The target is the IrrE N-terminal-like domain-containing protein from Polaromonas naphthalenivorans.

Target sequence: MPLTRRQPGSGPELSRRIAMSTQQVFNFLALAGLPVCWVDGASGFVPGVRILNGVLAIDPRKALASDVLHEAGHLCVVPGRFRHLMGEDVDAGVQAMLAQCRHLDPDDPLMVQVMQSGECEATAWSWAAGMHLGLDPQIIIENASFEGTGAQLRLALKMGHHFGVHGPTSGPVFPHLRRWLQTH

Starting nanobody, numbered sequentially along the chain: QVQLVESGGGLVQAGGSLRLSCAVSGRTVSSYTMGWFRQAPGKEREFVAGIRPNSIRTYVADSAKGRFTISRDNAKNSVYLQMDSLKPEDTALYYCAANESSDELKGGDPESYDYWGQGTQVTVSS

Modelled complex:
């Protein structure tokens, strides 16, 4: 008697599960000590992910691994002492951190880290973290991301550049991840 | 006073492409979270794509991934939606929306946006 095998996980049941890649990213961040939590209905600029006072809130049903990684990048590239200043307006967060550093020499390591906490650095961090976790490169940086330049960014980052088409980043991809791991 | 004016809609065959434009008057476009939404007859408004203030970080809804791209041109104070591989189910009135950045913003939620254009009709024939 032949049994028709149904594809598991089709339809609504699959859409209710936390994607395995999103769960993997969450566990990595939590283990590394980044303040992360599951919050039903969390949403910020992107559906399913919200930064509030340096904490990353993640909706288990809506969040994509790529969005979680990128928003985590903004939290991981800044000095831990200033992380609480970061919210959904990431530019305002970095400006608040710079205000805390205005008396420092431009080459002070703290000043340098704050000045290197922009979009390019967050992107490089998210790429390095996603590759470390073994994620599909298109899950880490989707083609439509970054005004449609996602494929170009993946190529540039694979070749050791942070932001090829949109300008060079200030450092290689793995030192951002290494620095973050060393301070947590 | 901020005004948003969409253009570029029209009739197109399935598999075709359109480029929507949203001209922003008043303040600089880079200071806003910008979003594209769409509404088909009898349906609720649906988030399509968004772009973060002062950033190239963009987000595209699952229904449009791989087909639609949002971009911003600060020199023309405009936002664009490039729509490729169009399908009949993409037929809708497309709206440009804007909001000032804040920690309370939900980018995919129409209630988060204070400024709206009048919309431009996109019709995709089979």
């Amino acid at each position: 008697m032949p049994l028709t095998r149904r594809q598991p996980g089709s339809g609504p049941e699959l859409s209710r599960r936390i994607a395995m890649s999103t769960q993997q990213v969450f566990n990595f961040l939590a283990l590394a000590g980044l303040p992360v939590c599951w919050v039903d209905g969390a949403s910020g600029f992107v559906p399913g992910v919200r930064i509030l006072n340096g904490v990353l809130a993640i909706d288990p049903r809506k969040a994509l691994a790529s969005d979680v990684l990128h928003e985590a990048g903004h939290l991981c590239v800044v000095p831990g002492r200033f992380r609480h200043l970061m919210g959904e307006d990431v530019d305002a967060g970095v400006q608040a951190m710079l205000a805390q550093c205005r008396h420092l020499d431009p080459d002070d390591p703290l000043m340098v880290q704050v000045m290197q906490s922009g979009e390019c650095e967050a992107t490089a961090w998210s790429w390095a973290a996603g590759m470390h976790l073994g994620l599909d490169p298109q899950i880490i940086i989707e083609n439509a991301s970054f005004e449609g330049t996602g494929a170009q960014l993946r190529l540039a980052l694979k070749m050791g550049h942070h932001f090829g088409v949109h300008g060079p980043t200030s450092g290689p991809v793995f030192p951002h991840l290494r620095r973050w791991l060393q301070t947590h | 006073q901020v005004q948003l004016v969409e253009s570029g809609g029209g009739l197109v065959q399935a598999g075709g492409s359109l480029r929507l434009s949203c001209a922003v008057s008043g303040r600089t476009v880079s200071s806003y979270t910008m979003g594209w939404f769409r509404q088909a007859p009898g349906k609720e408004r649906e988030f399509v794509a968004g772009i973060r203030p002062n950033s190239i970080r963009t987000y595209v809804a699952d229904s449009a991934k791989g087909r639609f791209t949002i971009s911003r041109d600060n020199a023309k104070n405009s936002v664009y939606l490039q729509m490729d591989s169009l399908k009949p189910e993409d037929t809708a009135l497309y709206y440009c929306a804007a909001n000032e950045s804040s920690d309370e913003l939900k980018g995919g939620d129409p209630e988060s946006y204070d400024y709206w254009g009048q919309g431009t009709q996109v019709t995709v024939s089979s």

Every structure and every outcome described here was computed by a model, and none was measured at the bench.

The first variant put lysine in place of Arg57 and proline in place of Ser101. Arg57, in the second binding loop (CDR2), formed a salt bridge with the target's Asp67 and lay against its His70 and Phe146. Ser101, in the third loop (CDR3), hydrogen-bonded to the target's Asp89. The predicted effect was positive, and this variant became the reference. Lys57 kept all of the arginine's contacts, as might be expected when one positive charge replaces another. Pro101 lost the hydrogen bond but still rested against Asp89. These contacts do not show where the gain came from, and the two changes were not separated.

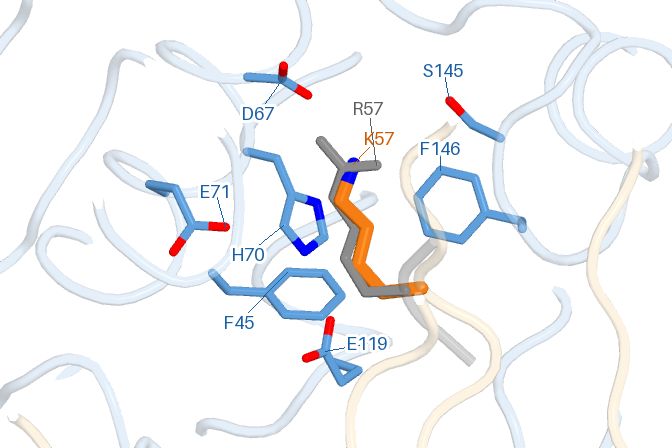
Lysine (orange) in place of Arg57 (gray), with the target's Asp67, His70 and Phe146 among the residues in blue. These views use one predicted model apiece and draw its polar contacts as dashes; a bond that most other predictions lack is treated as absent in the text.

The next variant carried asparagine in place of Asp103 and tryptophan in place of Leu105, both in CDR3. In the reference, the backbone of Asp103 hydrogen-bonded to the target's Arg50, while its side chain hydrogen-bonded to the backbone of the target's Glu88 and Asp89. Leu105 only grazed Gly44 and Phe45 of the target. The pair was predicted to be very harmful, and the reference stayed as it was. The model could not settle on a placement for this variant, so there are no new contacts to compare. Asparagine is polar but lacks aspartate's negative charge, and tryptophan is much bulkier than leucine; either could have contributed.

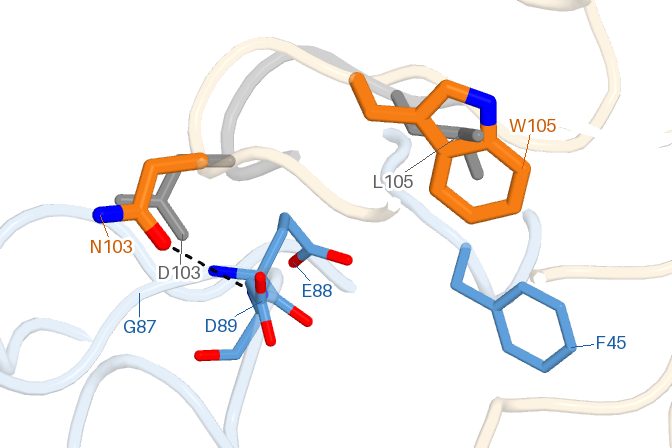
Asparagine in place of Asp103 and tryptophan in place of Leu105, near the target's Phe45, Gly87, Glu88 and Asp89.

Two CDR2 positions changed next: threonine in place of Ser55 and tryptophan in place of Tyr59. Ser55 hydrogen-bonded to the target's Glu119, and Tyr59 lay against the target's Val46 and Pro47. Together the changes were predicted to be harmless, scoring about level with the reference, which was kept. Thr55 still touched Glu119 but without the hydrogen bond, and Trp59 covered the same two residues as the tyrosine. One flat aromatic ring system probably substituted well for another on this nonpolar patch.

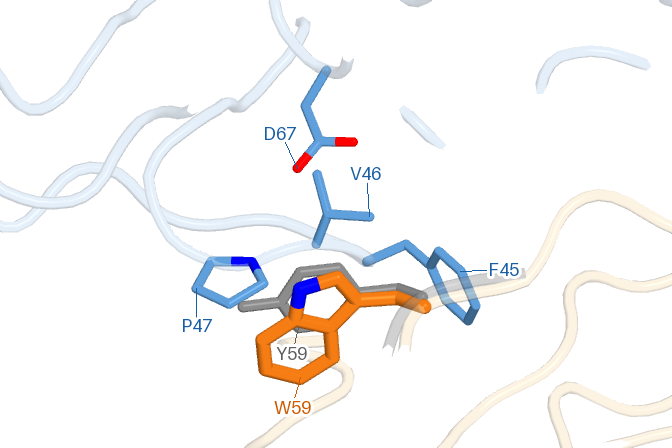
Tryptophan in place of Tyr59, beside the target's Phe45, Val46, Pro47 and Asp67.

Another CDR3 variant had aspartate in place of Ser102 and isoleucine in place of Asp103. Ser102 made only slight contact with the target's Glu88 and Asp89, whereas Asp103 held the hydrogen bonds to Arg50, Glu88 and Asp89 already described. This variant scored far below the reference, which did not change. Again the model gave no dependable placement. Isoleucine's side chain cannot form hydrogen bonds, so it could not have replaced those made by the Asp103 side chain, though the new charge at 102 may also have mattered.

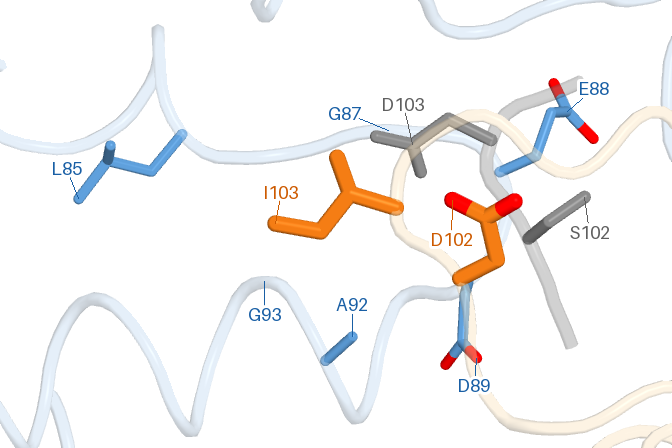
Aspartate in place of Ser102 and isoleucine in place of Asp103, near the target's Gly87, Glu88 and Asp89.

In CDR2, one variant combined glutamine in place of Arg52 with aspartate in place of Ser55. Arg52 made salt bridges with the target's Glu71 and Glu88 and lay against its Phe45; Ser55 hydrogen-bonded to Glu119. The predicted effect was strongly negative, and the reference was retained. No reliable interface emerged from the model. Both changes made the binder less positive opposite acidic target residues, which is a likely reason for the loss, but the contribution of each is unknown.

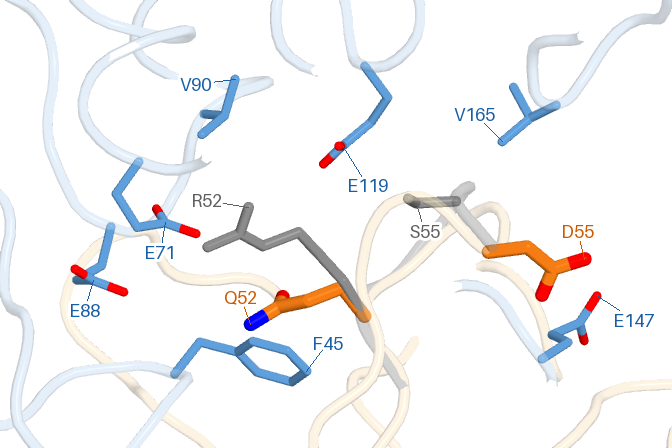
Glutamine in place of Arg52 and aspartate in place of Ser55, with the variant laid onto the earlier design's pose, near the target's Phe45, Glu71, Glu88 and Glu119.

The neighboring CDR2 residues came next, with alanine in place of Pro53 and arginine in place of Asn54. Pro53 brushed the target's Asp91, and Asn54 hydrogen-bonded to that same aspartate. This variant scored above the reference and took its place. Arg54 formed salt bridges with both Asp89 and Asp91, while Ala53 made no lasting contact. Nearby, Ile56 gave up its contacts with the target's Glu147 and moved against His166, and Lys57 and Tyr59 both reached Phe45. The new positive charge between two aspartates probably helped, although the alanine came with it.

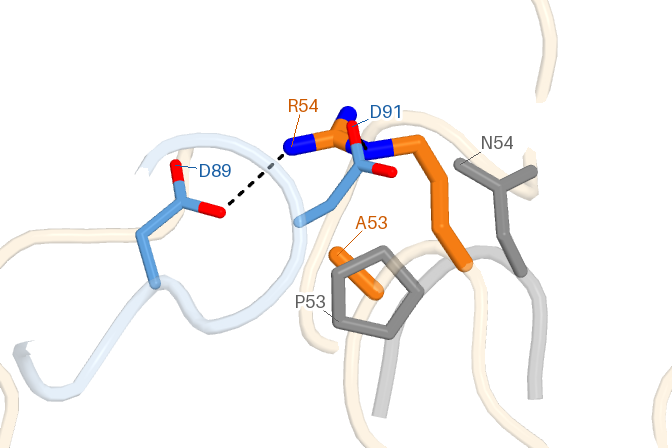
Arginine in place of Asn54 and alanine in place of Pro53, near the target's Asp89 and Asp91.

The following variant had leucine in place of Ile56, in CDR2, and arginine in place of Gly108, in CDR3. Ile56 sat against the target's Phe146 and His166, while Gly108 hardly met Phe45. The pair was predicted to be very harmful and was not carried forward. Yet Leu56 still touched Phe146, along with Val165, and Arg108 gained contact with the target's Pro47. The contacts alone therefore do not explain the drop. Arginine is far larger than glycine, so crowding at 108 is one possibility.

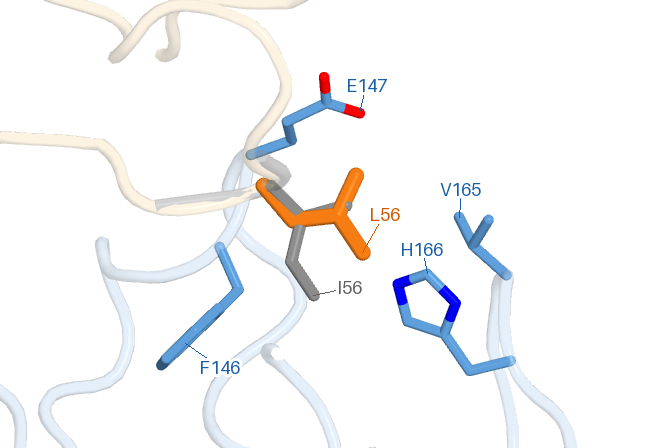
Leucine in place of Ile56, near the target's Phe146, Glu147, Val165 and His166.

Leucine in place of Lys57 and alanine in place of Gly107 made up the next variant. Lys57 held the salt bridge to the target's Asp67 and touched Phe45 and His70. Gly107, in CDR3, shared backbone-to-backbone hydrogen bonds with the target's Gly44 and Phe45. The predicted effect was positive, and this variant became the new reference. Leu57 lost the salt bridge but lay against Phe45, Val46 and His70. Ala107 kept the backbone bond to Phe45 and touched its side as well. Elsewhere, Arg52 added a hydrogen bond to the backbone of Glu88, and Leu105 formed a backbone bond with Phe45. A nonpolar side chain may suit Phe45 and Val46 better than a charged one, but the alanine could share the credit.

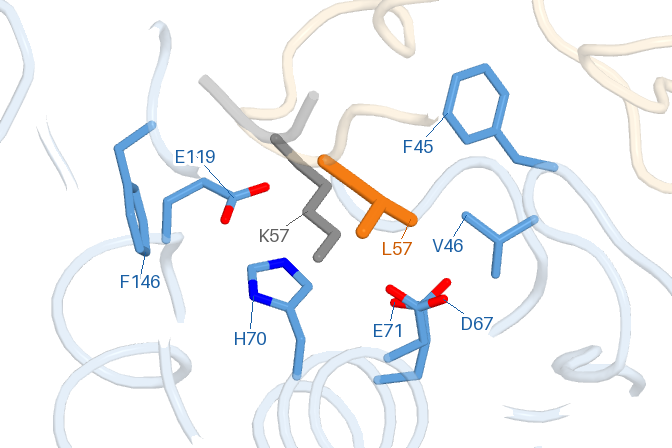
Leucine in place of Lys57, near the target's Phe45, Val46, Asp67 and His70.

Returning to CDR3, a variant placed serine at Asp103 and tyrosine at Leu105. Asp103 now hydrogen-bonded through its backbone to the target's Arg50 and through its side chain to the backbone of Glu88, and it lay against Leu52. Leu105 had its backbone bond to Phe45. The variant scored far below the reference, which stayed in place. Ser103 made no stable contact. Tyr105 covered Gly44 and Phe45 and bonded through its backbone to Arg50, but Arg52 lost its hydrogen bond to the backbone of Glu88. Like asparagine and isoleucine before it, serine lacks aspartate's charge, which may be part of the reason.

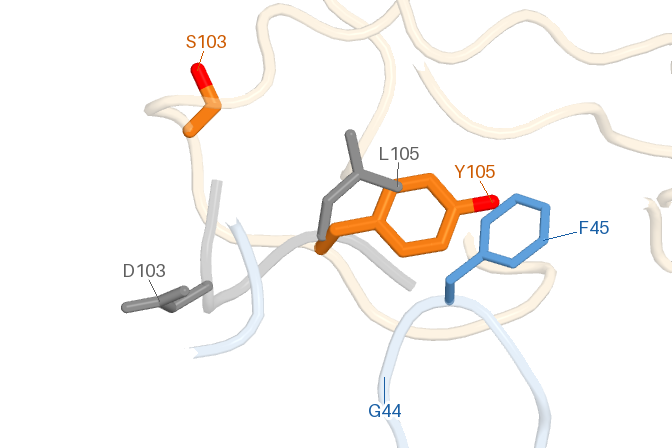
Serine in place of Asp103 and tyrosine in place of Leu105, with the old binder laid onto the new pose, near the target's Gly44 and Phe45.

The same tyrosine in place of Leu105 was then paired with alanine in place of Asn99, a CDR3 residue with no stable target contact. Leu105 was again the residue bonded through its backbone to Phe45. The predicted effect was strongly negative, so the reference was kept. Tyr105 lay against Gly44 and Phe45 but lost the backbone bond, and Arg52 again lost its hydrogen bond to the backbone of Glu88. Tyrosine is larger than leucine and may have disturbed this tight stretch, though the alanine's part is not known.

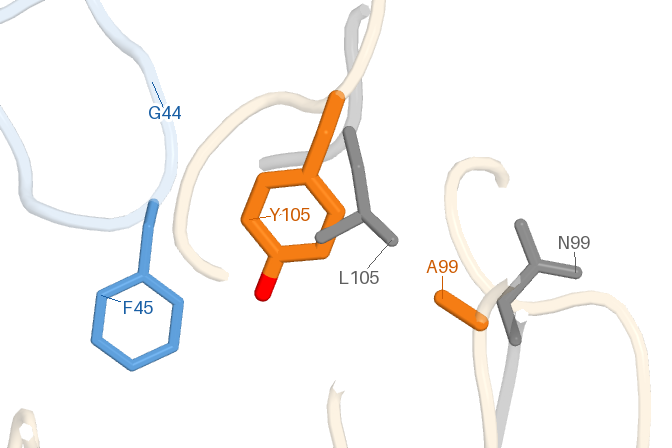
Tyrosine in place of Leu105 and alanine in place of Asn99, near the target's Gly44 and Phe45.

One variant reached into the first loop (CDR1), with isoleucine in place of Thr33, alongside serine in place of Asp103. Thr33 lay against the target's Phe45, and Asp103 made its contacts with Arg50, Leu52 and Glu88. Together they were predicted to be very harmful, and the reference did not change. The model reached no trustworthy arrangement. The loss of aspartate's charge is again a reasonable suspect; the effect of isoleucine at 33 cannot be read from this pair.

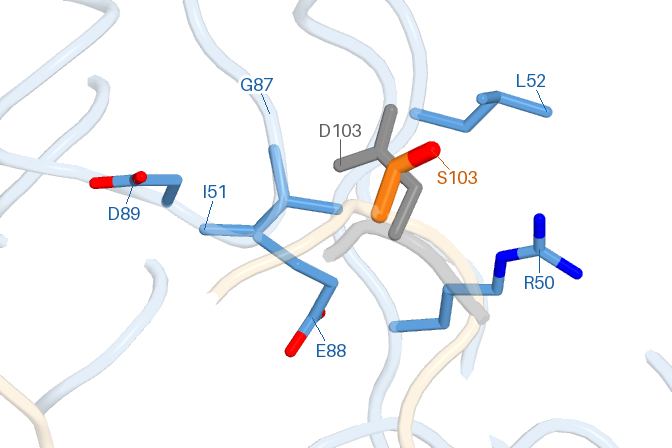
Serine in place of Asp103, near the target's Arg50, Leu52, Gly87, Glu88 and Asp89.

Phenylalanine in place of Tyr32, a CDR1 residue without a stable target contact, was tried with tyrosine in place of Leu105, whose backbone bonded to Phe45. This variant also scored far below the reference and was set aside. Phe32 still made no stable contact. Tyr105 touched Gly44 and Phe45, but the backbone bonds from both 105 and 107 to Phe45 were gone. The bulk of the tyrosine at 105 remains a plausible cause.

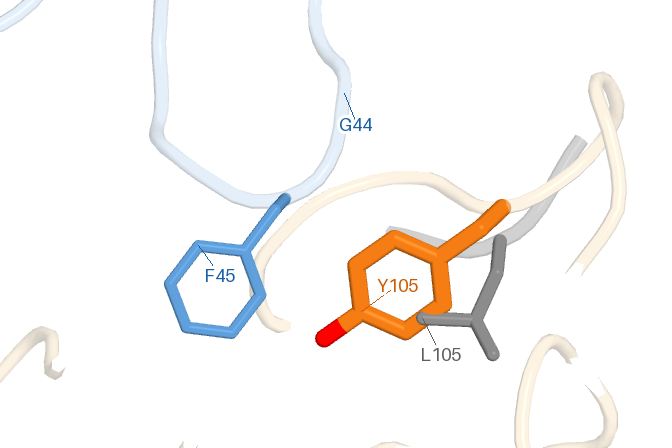
Tyrosine in place of Leu105, near the target's Gly44 and Phe45.

In CDR3, aspartate in place of Glu100 was combined with tyrosine in place of Leu105. Glu100 had no stable target contact, and Leu105 held its backbone bond to Phe45. The predicted effect was negative, plainly though not drastically, and the reference stood. Asp100 remained out of contact. Tyr105 lay against Gly44 and Phe45 and bonded through its backbone to Arg50, while Ala107 lost its bond to Phe45. Added contact from the larger ring apparently did not make up for what was disturbed around it.

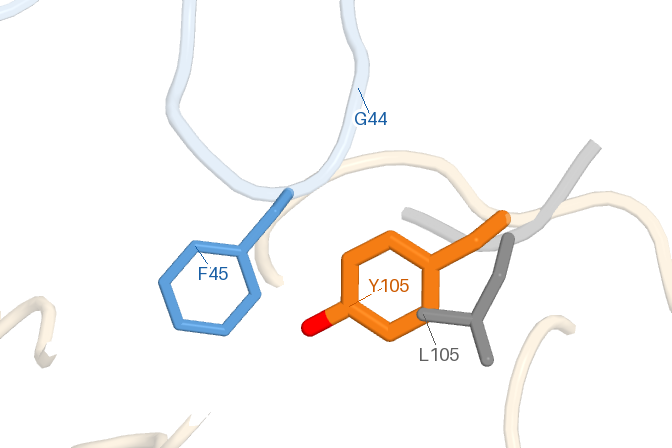
Tyrosine in place of Leu105, beside the target's Gly44 and Phe45.

Two positions changed earlier were changed again: threonine in place of Leu57 and valine in place of Ala107. Leu57 covered the target's Phe45, Val46 and His70, and Ala107 was bonded through its backbone to Phe45 and touched it. The pair was predicted to be very harmful, leaving the reference unchanged. No firm placement came out of the model. Threonine is smaller and more polar than leucine, so it probably covered the nonpolar patch less well, but the bulkier valine may also have been at fault.

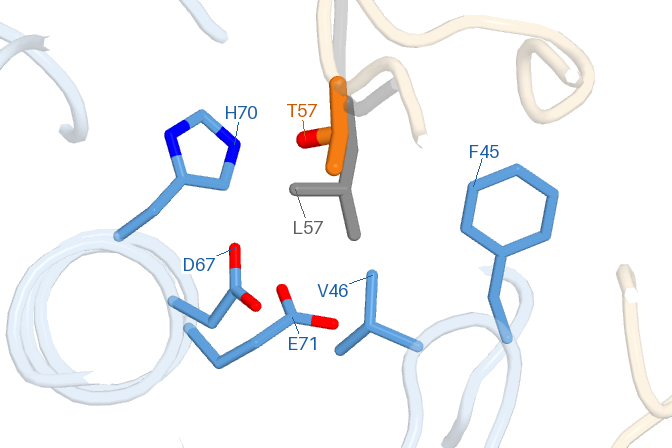
Threonine in place of Leu57, with the variant laid onto the earlier design's pose, near the target's Phe45, Val46, Asp67 and His70.

Both CDR2 arginines were then replaced, with valine for Arg52 and histidine for Arg54. Arg52 formed salt bridges with the target's Glu71 and Glu88, and Arg54 with Asp89 and Asp91. The variant scored far below the reference, which was kept, and its placement could not be determined with confidence. Valine carries no charge and histidine is often neutral, so much of the attraction to these four acidic residues was probably lost.

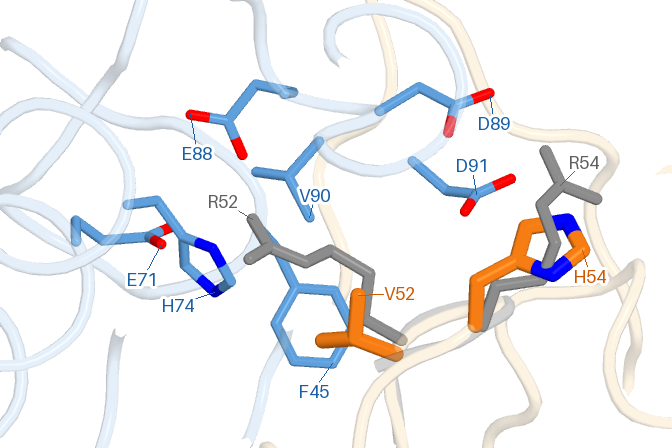
Valine in place of Arg52 and histidine in place of Arg54, with the variant laid onto the earlier design's pose, near the target's Glu71, Glu88, Asp89 and Asp91.

Leucine in place of Ile56 appeared again, now with phenylalanine in place of Tyr59. Ile56 lay against the target's His70, Glu119 and Phe146, and Tyr59 against Pro47. The predicted effect was strongly negative, and the reference remained. Phe59 touched more of the target than tyrosine had, reaching Phe45, Val46, Pro47 and Asp67. Leu56, however, kept Phe146 but lost His70 and Glu119, gaining His166. Leucine branches at a different point from isoleucine, which may explain the poorer match at 56, but the loss of tyrosine's hydroxyl cannot be ruled out.

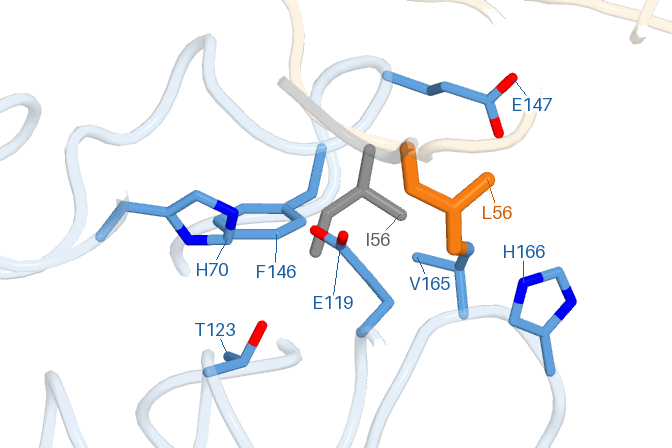
Leucine in place of Ile56, near the target's His70, Glu119, Phe146 and His166.

A further variant put phenylalanine at both Thr58, in CDR2, and Leu105, in CDR3. Thr58 had only fleeting contact with the target's Phe45 and Val46, and Leu105 was bonded through its backbone to Phe45. The double change was predicted to be very harmful and was not adopted. The model offered no settled interface. Two large rings in place of smaller side chains may have been too much to fit near Phe45, though either alone might have sufficed.

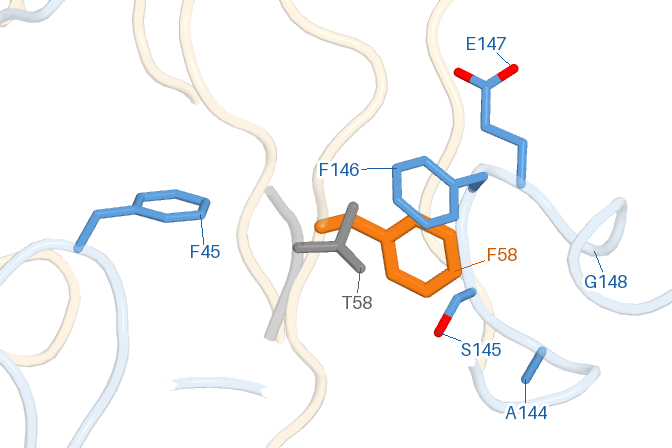
Phenylalanine in place of Thr58, near the target's Phe45, Phe146, Glu147 and Gly148.

The best design overall was therefore the variant that introduced Leu57 and Ala107, which also carried Ala53, Arg54 and Pro101 from earlier steps. It was predicted to be far better than the starting nanobody.

Final nanobody: QVQLVESGGGLVQAGGSLRLSCAVSGRTVSSYTMGWFRQAPGKEREFVAGIRARSILTYVADSAKGRFTISRDNAKNSVYLQMDSLKPEDTALYYCAANEPSDELKAGDPESYDYWGQGTQVTVSS

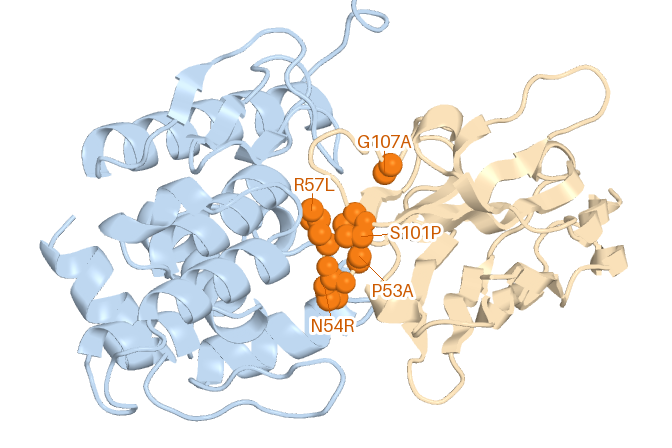
The whole final complex, with the target in pale blue, the binder in pale orange and the side chains that differ from the start as orange spheres.

For this target, the predictions favor a CDR2 that combines positive charge with nonpolar cover. Positions 52 and 54 call for arginine, facing Glu71 and Glu88 and then Asp89 and Asp91; the variants that removed these charges fell sharply, though always as part of a pair. Position 57 accepted lysine and then leucine, which covers Phe45, Val46 and His70, while threonine appeared only in a failing pair. Isoleucine is the safer choice at 56, since leucine fell sharply with two different partners. At 59 an aromatic residue is favored: tryptophan looked harmless, while phenylalanine remains uncertain. Serine or threonine seems acceptable at 55, but aspartate, facing Glu119, is a risk.

In CDR3, the predictions favor keeping Asp103, as asparagine, isoleucine and serine all came with large losses. They also favor leucine at 105: tryptophan, phenylalanine and tyrosine all scored lower, tyrosine with four different partners. None of these changes was tested alone, but the repetition makes the pattern more convincing. Position 107 should stay small, with alanine in the best design and valine in a failing pair. The main things to avoid are lost positive charge opposite the acidic residues, lost negative charge at 103, and large rings at 105, even where they appear to add contact.